Scientist: The target is the plasmid replication DNA-binding protein KfrA from Betaproteobacteria: MSTYEKQPDKALTAEQRFRDAFERLKHAVPQVLPKGTPVSQNNVAKEAKCDPSALRKARYPLLVIAIQEWVEGHKSDQAPSERQNLLKQRQKKRDTRETMLDLKLQRDHAVGLIADADLRIVELSEKVADLQARLDELKPSAKVLNHSK

The starting minibinder is: SAQLIRHLKELKRELQELMAFLRKLLKQIIRKLEAGGDPKVRKAKIRIVQMQLANLQKMLKEVNERIKLAKAIEKIEEAAKNNN

A model of the two together, with the target as the first chain:
């Protein structure tokens, strides 16, 4: 099996490159940065061979949140007892899952509404231009200014 | 010309409805900033919605001027009919 048809996925999205860099830094196997480089938002961008400004929360909100949560989570140490640790972990998982789901729903909802508004603004702008052109046809000087076909 | 005025007034209502919707969305995003989360992401969304509102306000002014013009043209057309 030596076919190459399924191997041209070198055209990864920028988000996938950032996610791969995040995984490499999490496992301490970076390819671009020195070994031992701490995981951070800026270092994930550098490891992906991108300007740190390219990895912005406005463009990759869920990824940036995941990086921040991983960094915060690795400051913790062992709990005092196994039963207390298990109970605390189960509640923390439940609270974190509910919070993350709620944030995702709010984020997706707002982003979708903003995108829908952009589309609607374009549609309304086209209607304004069309009605303006029709109005210009009613004016005596409309033919002189007919540049917007 | 009466049809053009109806279309322009309908467009005005559509603009006003979208503006009212965006004002509600803006209030919701601002409230989430006060409740926590990443303020940079919320501030970016606030700026986008504020820019959308500014664009719609400009479009509304343009539509209002076009309604005035269409009404003036309609009066000229009515005067021409009465002189026949």
């Amino acid at each position: 099996m030596s076919t190459y048809e399924k191997q041209p996925d070198k055209a990864l999205t920028a988000e996938q490159r950032f996610r791969d860099a995040f995984e490499r830094l999490k496992h301490a196997v970076p390819q671009v940065l020195p070994k031992g480089t701490p995981v951070s938002q800026n270092n994930v961008a550098k490891e992906a061979k991108c300007d740190p400004s390219a990895l912005r929360k406005a463009r990759y909100p869920l990824l940036v949140i995941a990086i921040q949560e991983w960094v915060e989570g690795h400051k913790s140490d062992q709990a005092p007892s196994e039963r207390q640790n298990l109970l605390k972990q189960r509640q923390k998982k439940r609270d974190t899952r509910e919070t993350m789901l709620d944030l995702k729903l709010q984020r997706d909802h707002a982003v979708g509404l903003i995108a829908d508004a952009d589309l609607r603004i374009v549609e309304l702008s086209e209607k304004v231009a069309d009605l303006q052109a029709r109005l210009d046809e009613l004016k005596p000087s409309a033919k002189v200014l007919n540049h917007s076909k | 010309s009466a049809q053009l005025i109806r279309h322009l007034k309908e467009l005005k209502r559509e603009l006003q409805e979208l503006m009212a919707f965006l004002r509600k969305l803006l209030k919701q995003i601002i409230r989430k900033l006060e409740a926590g989360g990443d303020p940079k992401v919320r501030k970016a969304k606030i700026r986008i919605v504020q820019m959308q509102l500014a664009n719609l306000q400009k479009m509304l002014k343009e539509v209002n001027e076009r309604i005035k013009l269409a009404k003036a043209i309609e009066k000229i057309e009515e005067a021409a009919k009465n002189n026949n």

Colleague: Every structure and binding effect here is computed, not measured.

Scientist: What happens with L4D in the binder's first helix and E62Y in its second?

Colleague: The pair is a predicted loss. Leu4 rests against the target's Leu131 and Leu135, while Glu62 only grazes its Val128. The model cannot place the mutant reliably, and this design alone cannot apportion the blame.

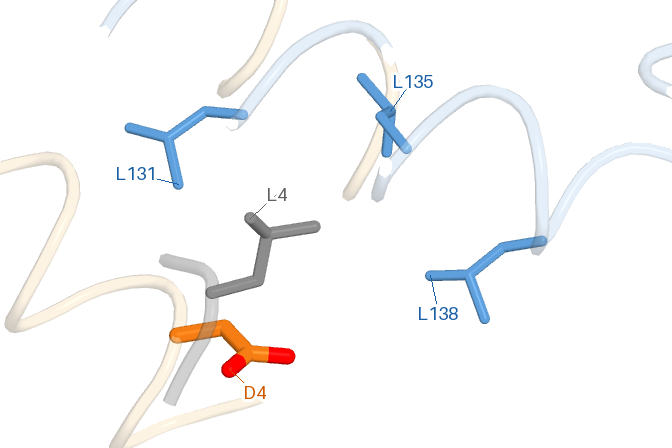
L4D beside target Leu131 and Leu135, with the old side chain gray, the new one orange and target residues blue. In every panel, a dashed line is a polar contact in that particular model; the text goes by what most predictions agree on, which may be fewer bonds.

Scientist: And H7Y, in the first helix?

Colleague: Predicted affinity is lower. His7 lies against target Leu131, and with tyrosine no dependable complex emerges. The larger ring may fit poorly there.

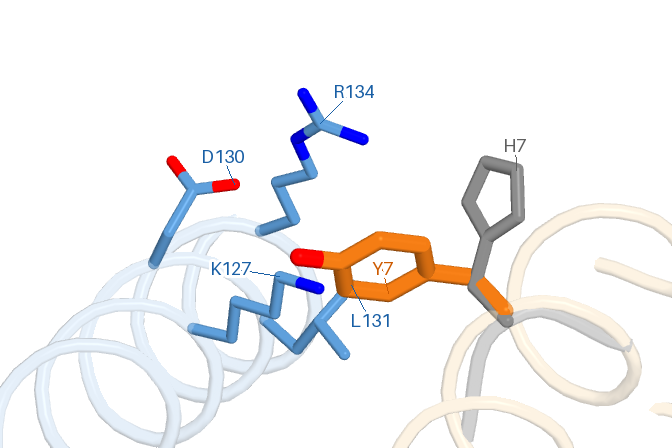
H7Y near target Lys127, Asp130, Leu131 and Arg134.

Scientist: What about Q52S, in the second helix?

Colleague: It comes out behind in the prediction. Gln52 hydrogen-bonds to the target's Ile114 backbone and to Asp118, and leans on its Ile121. The mutant's placement is uncertain, but serine is probably too short to span those partners.

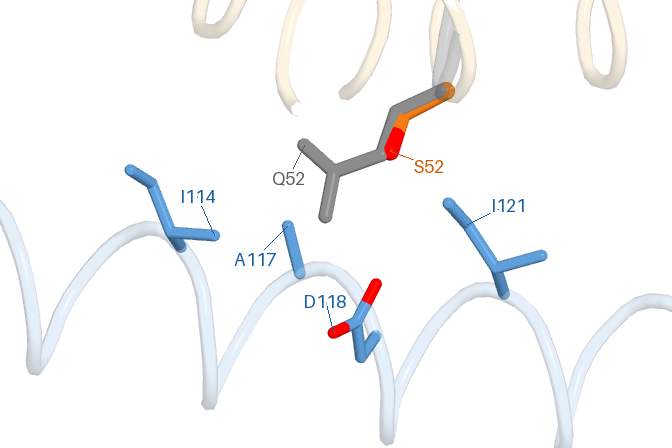
Q52S with target Ile114, Asp118 and Ile121.

Scientist: How does L4D do alone?

Colleague: It is predicted to be harmful even without E62Y, again with no trustworthy arrangement. A carboxylate is costly to shield from water, so it likely makes a poor neighbor for target Leu131 and Leu135.

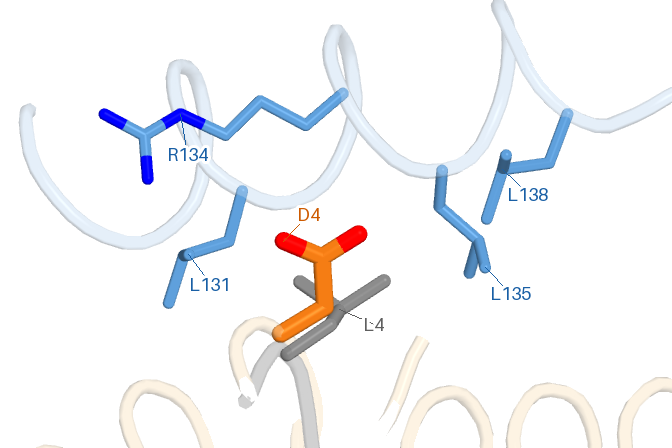
L4D among target Leu131, Arg134, Leu135 and Leu138.

Scientist: Suppose L4I is paired with L56Y, in the second helix?

Colleague: That design is less likely to bind, by the model. Leu4 covers target Leu131 and Leu135, and Leu56 meets target Ile121. Isoleucine's different branching or tyrosine's bulk could disturb the fit, but neither mutation is isolated and the new contacts are unresolved.

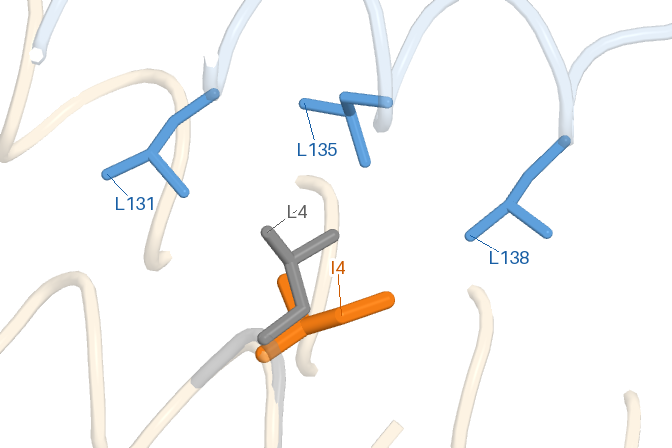
L4I facing target Leu131, Leu135 and Leu138.

Scientist: What does Q52L do?

Colleague: It gives a predicted loss, with no clear binding geometry. Leucine is near glutamine in size, but its side chain cannot hydrogen-bond to target Ile114 or Asp118. Together with serine, this suggests that both reach and polarity matter.

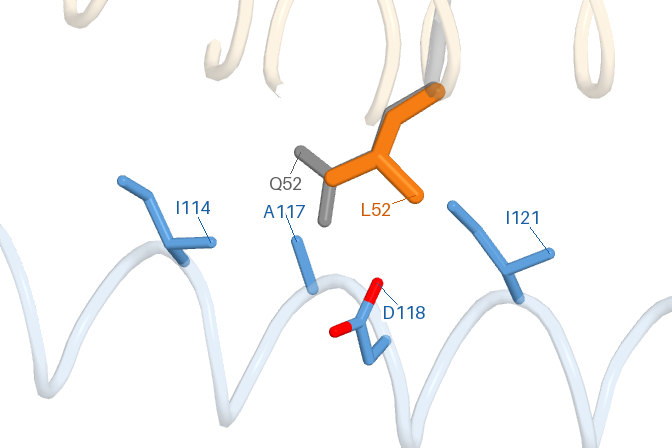
Q52L beside target Ile114, Asp118 and Ile121.

Scientist: And R66V, farther along the second helix?

Colleague: Predicted affinity drops. Arg66 lies along target Gln132 and Leu135, a reminder that a long charged side chain also offers packing surface. Valine may fall short of them, though the model leaves its position unsettled.

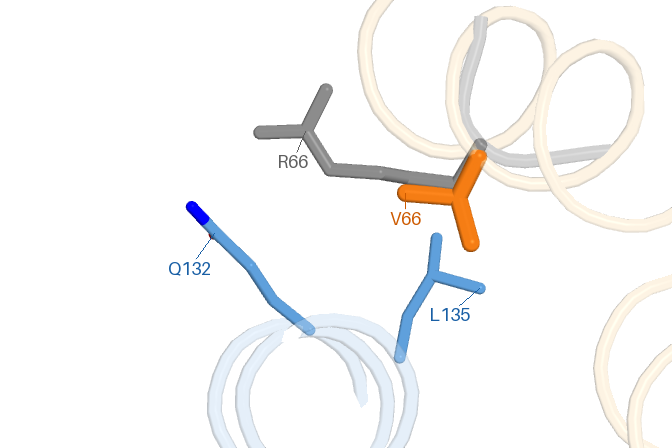
R66V with target Gln132 and Leu135.

Scientist: How about V41E, early in the second helix?

Colleague: It comes out ahead in the prediction and becomes the running best. Val41 has no consistent target contact, whereas Glu41 just reaches target Arg107. Opposite charges may help, although so light a contact is thin evidence.

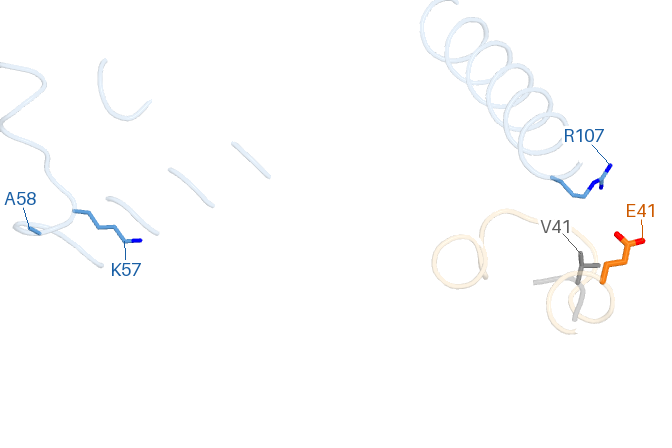
V41E near target Lys57, Ala58 and Arg107.

Scientist: On that background, what about H7Y with V63I in the second helix?

Colleague: Predicted affinity is far lower, and the binder finds no convincing placement. Here His7 hydrogen-bonds to target Arg134 besides touching its Leu131, while Val63 skims target Val128. Tyrosine may disrupt that bond, but V63I's share is unknown.

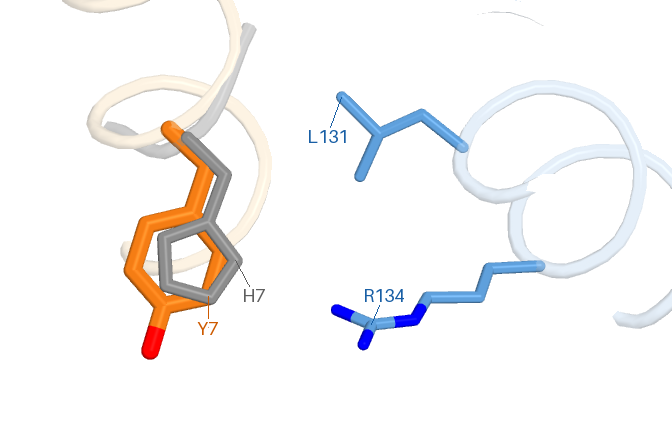
H7Y beside target Leu131 and Arg134.

Scientist: And R42D with N55T, both in the second helix?

Colleague: This is a predicted gain, and both join the running best. Position 42 has no persistent target contact before or after, and position 55 brushes target Ile121 either way. Elsewhere, binder Leu4 gains packing against target Leu131. These contacts explain little. A more negative charge might suit the region around target Arg107, but neither mutation can take the credit alone.

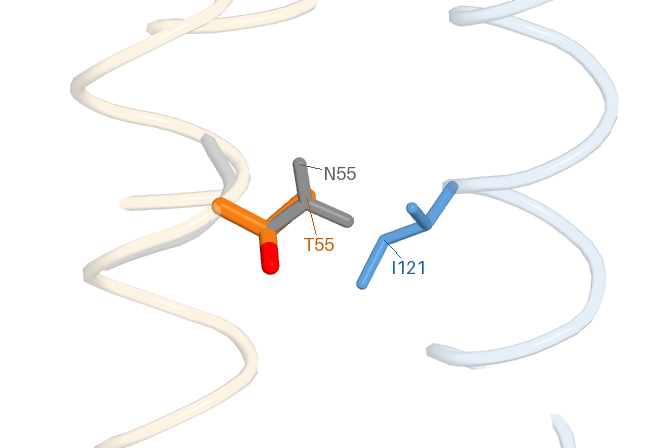
N55T next to target Ile121.

Scientist: What does L56V change?

Colleague: It is predicted to be harmless but no improvement, so Leu56 stays. Valine still meets target Ile121. Binder Leu18 and Leu25 pick up target Ile121 and Ile114 respectively, while Leu22 loses target Ala117, shifts that may cancel out.

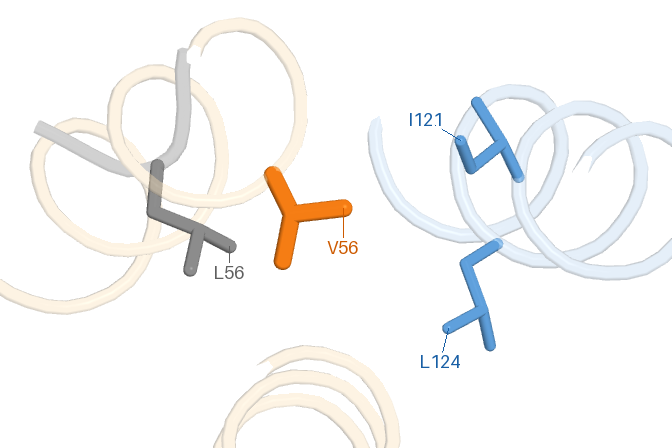
L56V with target Ile121 and Leu124.

Scientist: And E14P, within the first helix?

Colleague: The predicted loss is large. Glu14 forms a salt bridge with target Lys127 and rests on its Leu124. Proline has neither the charge nor the backbone hydrogen a helix needs, so it plausibly damages both contact and fold. No reliable complex results.

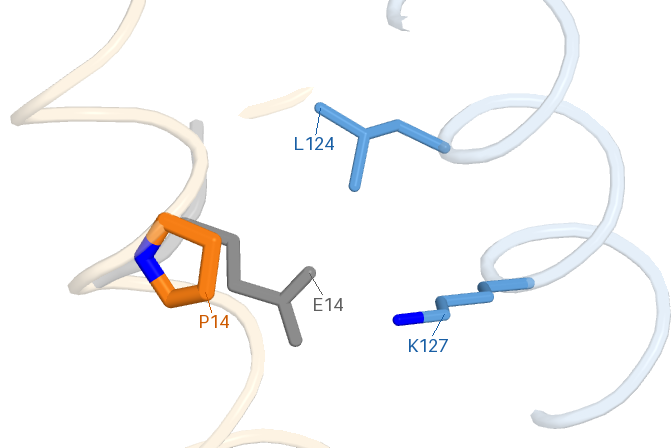
E14P near target Leu124 and Lys127.

Scientist: How does L22I fare, in the same helix?

Colleague: It falls behind in the prediction. Both side chains touch target Ala117, and binder Leu18 and Leu25 even gain packing, so the contacts do not explain it. Isoleucine's weaker preference for helices is one possibility.

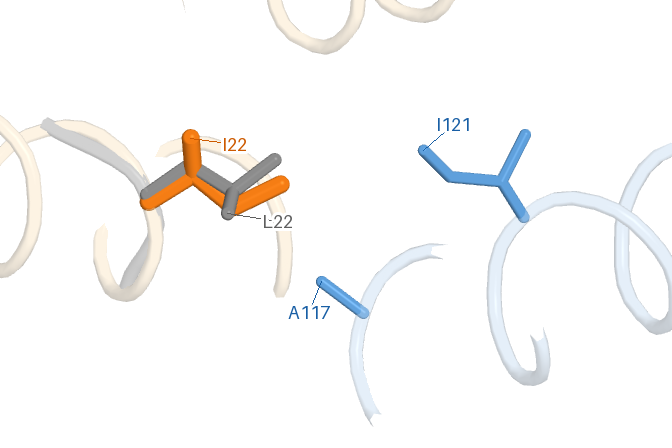
L22I beside target Ala117 and Ile121.

Scientist: What about L15M, also in the first helix?

Colleague: Predicted affinity is about the same, and Leu15 is kept. Flexible, nonpolar methionine preserves the contact with target Leu124, although binder Leu22 slips off target Ala117.

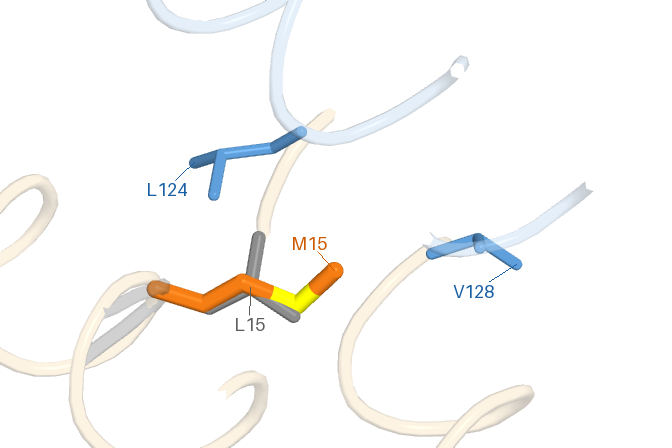
L15M with target Leu124 and Val128.

Scientist: And A70I, late in the second helix?

Colleague: That design is far less likely to bind, by the model. Ala70 only grazes target Leu135. A bulky branched residue might crowd the interface or the binder's own helices, but the mutant's placement is too uncertain to tell.

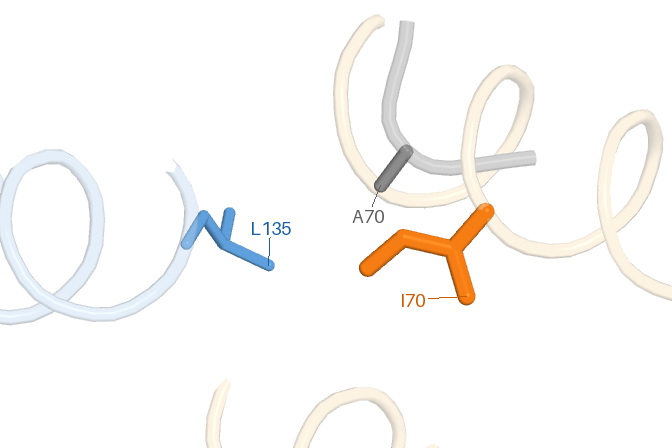
A70I next to target Leu135.

Scientist: What happens with Q52R?

Colleague: It is predicted to be harmful. Arginine makes a salt bridge with target Asp118 and still touches its Ile121, but glutamine's hydrogen bond to the target's Ile114 backbone disappears. All three replacements point to a need for glutamine's particular length and bonding pattern.

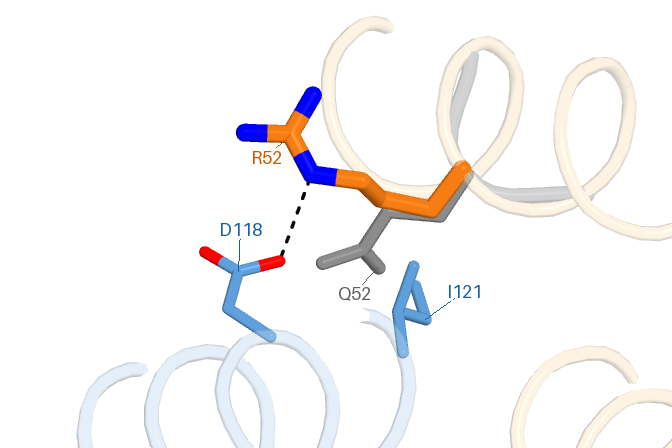
Q52R facing target Asp118 and Ile121.

Scientist: And K32M, near the end of the first helix?

Colleague: It comes out far ahead in the prediction and becomes the running best. Lys32, which touches target Gln106 in the starting design, has no stable contact by this stage. Met32 nestles against target Leu103, Gln106 and Arg107, and its backbone hydrogen-bonds to that arginine. An uncharged chain probably suits this leucine and arginine better than a positive one. The interface also spreads: binder Ile30 reaches target Lys57 and Pro61, and Leu33 reaches target Ile65, while Leu22 leaves target Ala117.

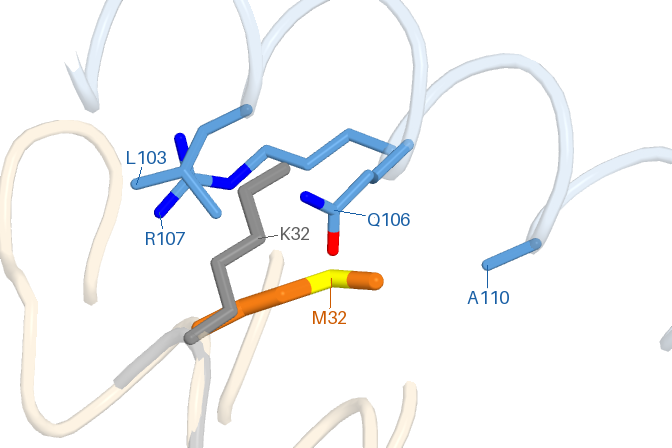
K32M among target Leu103, Gln106, Arg107 and Ala110.

Scientist: What about G37A in the connecting loop, with K45M in the second helix?

Colleague: The prediction is essentially level, so neither is carried forward. Ala37 firms up glycine's faint contact with target Met100. Met45 keeps target Ile114 and adds Arg107, which binder Glu41 now also presses against. However, binder Ile30 loses both its partners and Met32 its backbone hydrogen bond, perhaps offsetting the additions.

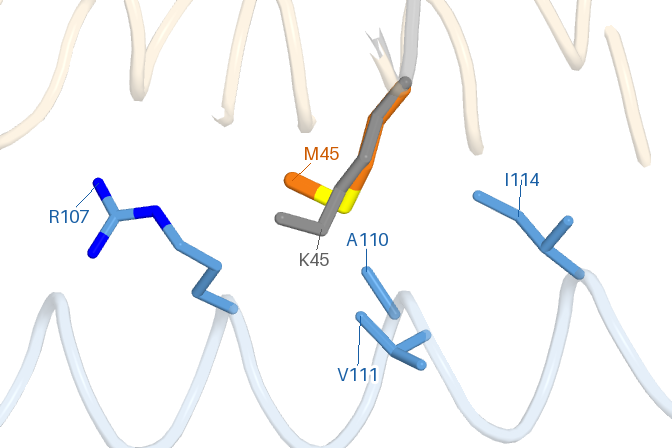
K45M with target Arg107, Ala110, Val111 and Ile114.

Scientist: And L69I, late in the second helix?

Colleague: Predicted affinity hardly moves, and Leu69 stays. Isoleucine retains target Leu135 and adds its Lys139, so an extra contact need not bring a benefit.

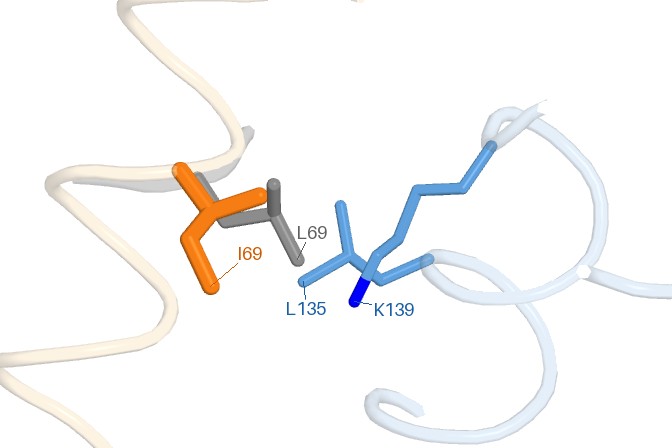
L69I beside target Leu135 and Lys139.

Scientist: Which design is best overall?

Colleague: The one carrying K32M, V41E, R42D and N55T, which is far ahead of the start in the prediction and has a confidently modelled interface: SAQLIRHLKELKRELQELMAFLRKLLKQIIRMLEAGGDPKEDKAKIRIVQMQLATLQKMLKEVNERIKLAKAIEKIEEAAKNNN

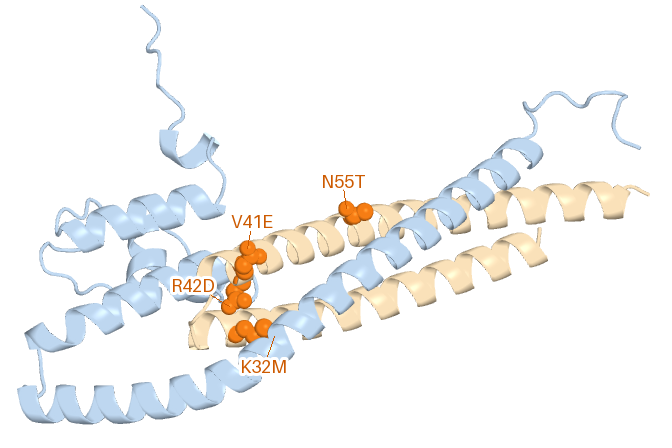
The whole final complex, with the target pale blue, the binder pale orange and side chains that differ from the start as orange spheres.

Scientist: So what does this target want from a binder?

Colleague: The predictions favor nonpolar side chains along its long helix. Binder Leu4, Leu8, Leu11, Leu15, Leu56, Met59 and Leu69 cover the target's stripe from Ile121 to Leu135, and conservative swaps are tolerated at 15, 56 and 69. Polar partners accompany that packing: binder Gln52 with target Ile114's backbone and Asp118, Glu14 with target Arg120 and Lys127, His7 with target Arg134, and Arg66 with target Gln132.

Around target Leu103 and Arg107, they favor methionine at binder position 32 and acidic residues nearby. Binder Asp42 forms a salt bridge with that arginine in the final model, though its own contribution is not isolated. They disfavor aspartate at binder position 4, tyrosine at 7, proline at 14, isoleucine at 22 or 70, valine at 66, and trading Gln52 for serine, leucine or arginine.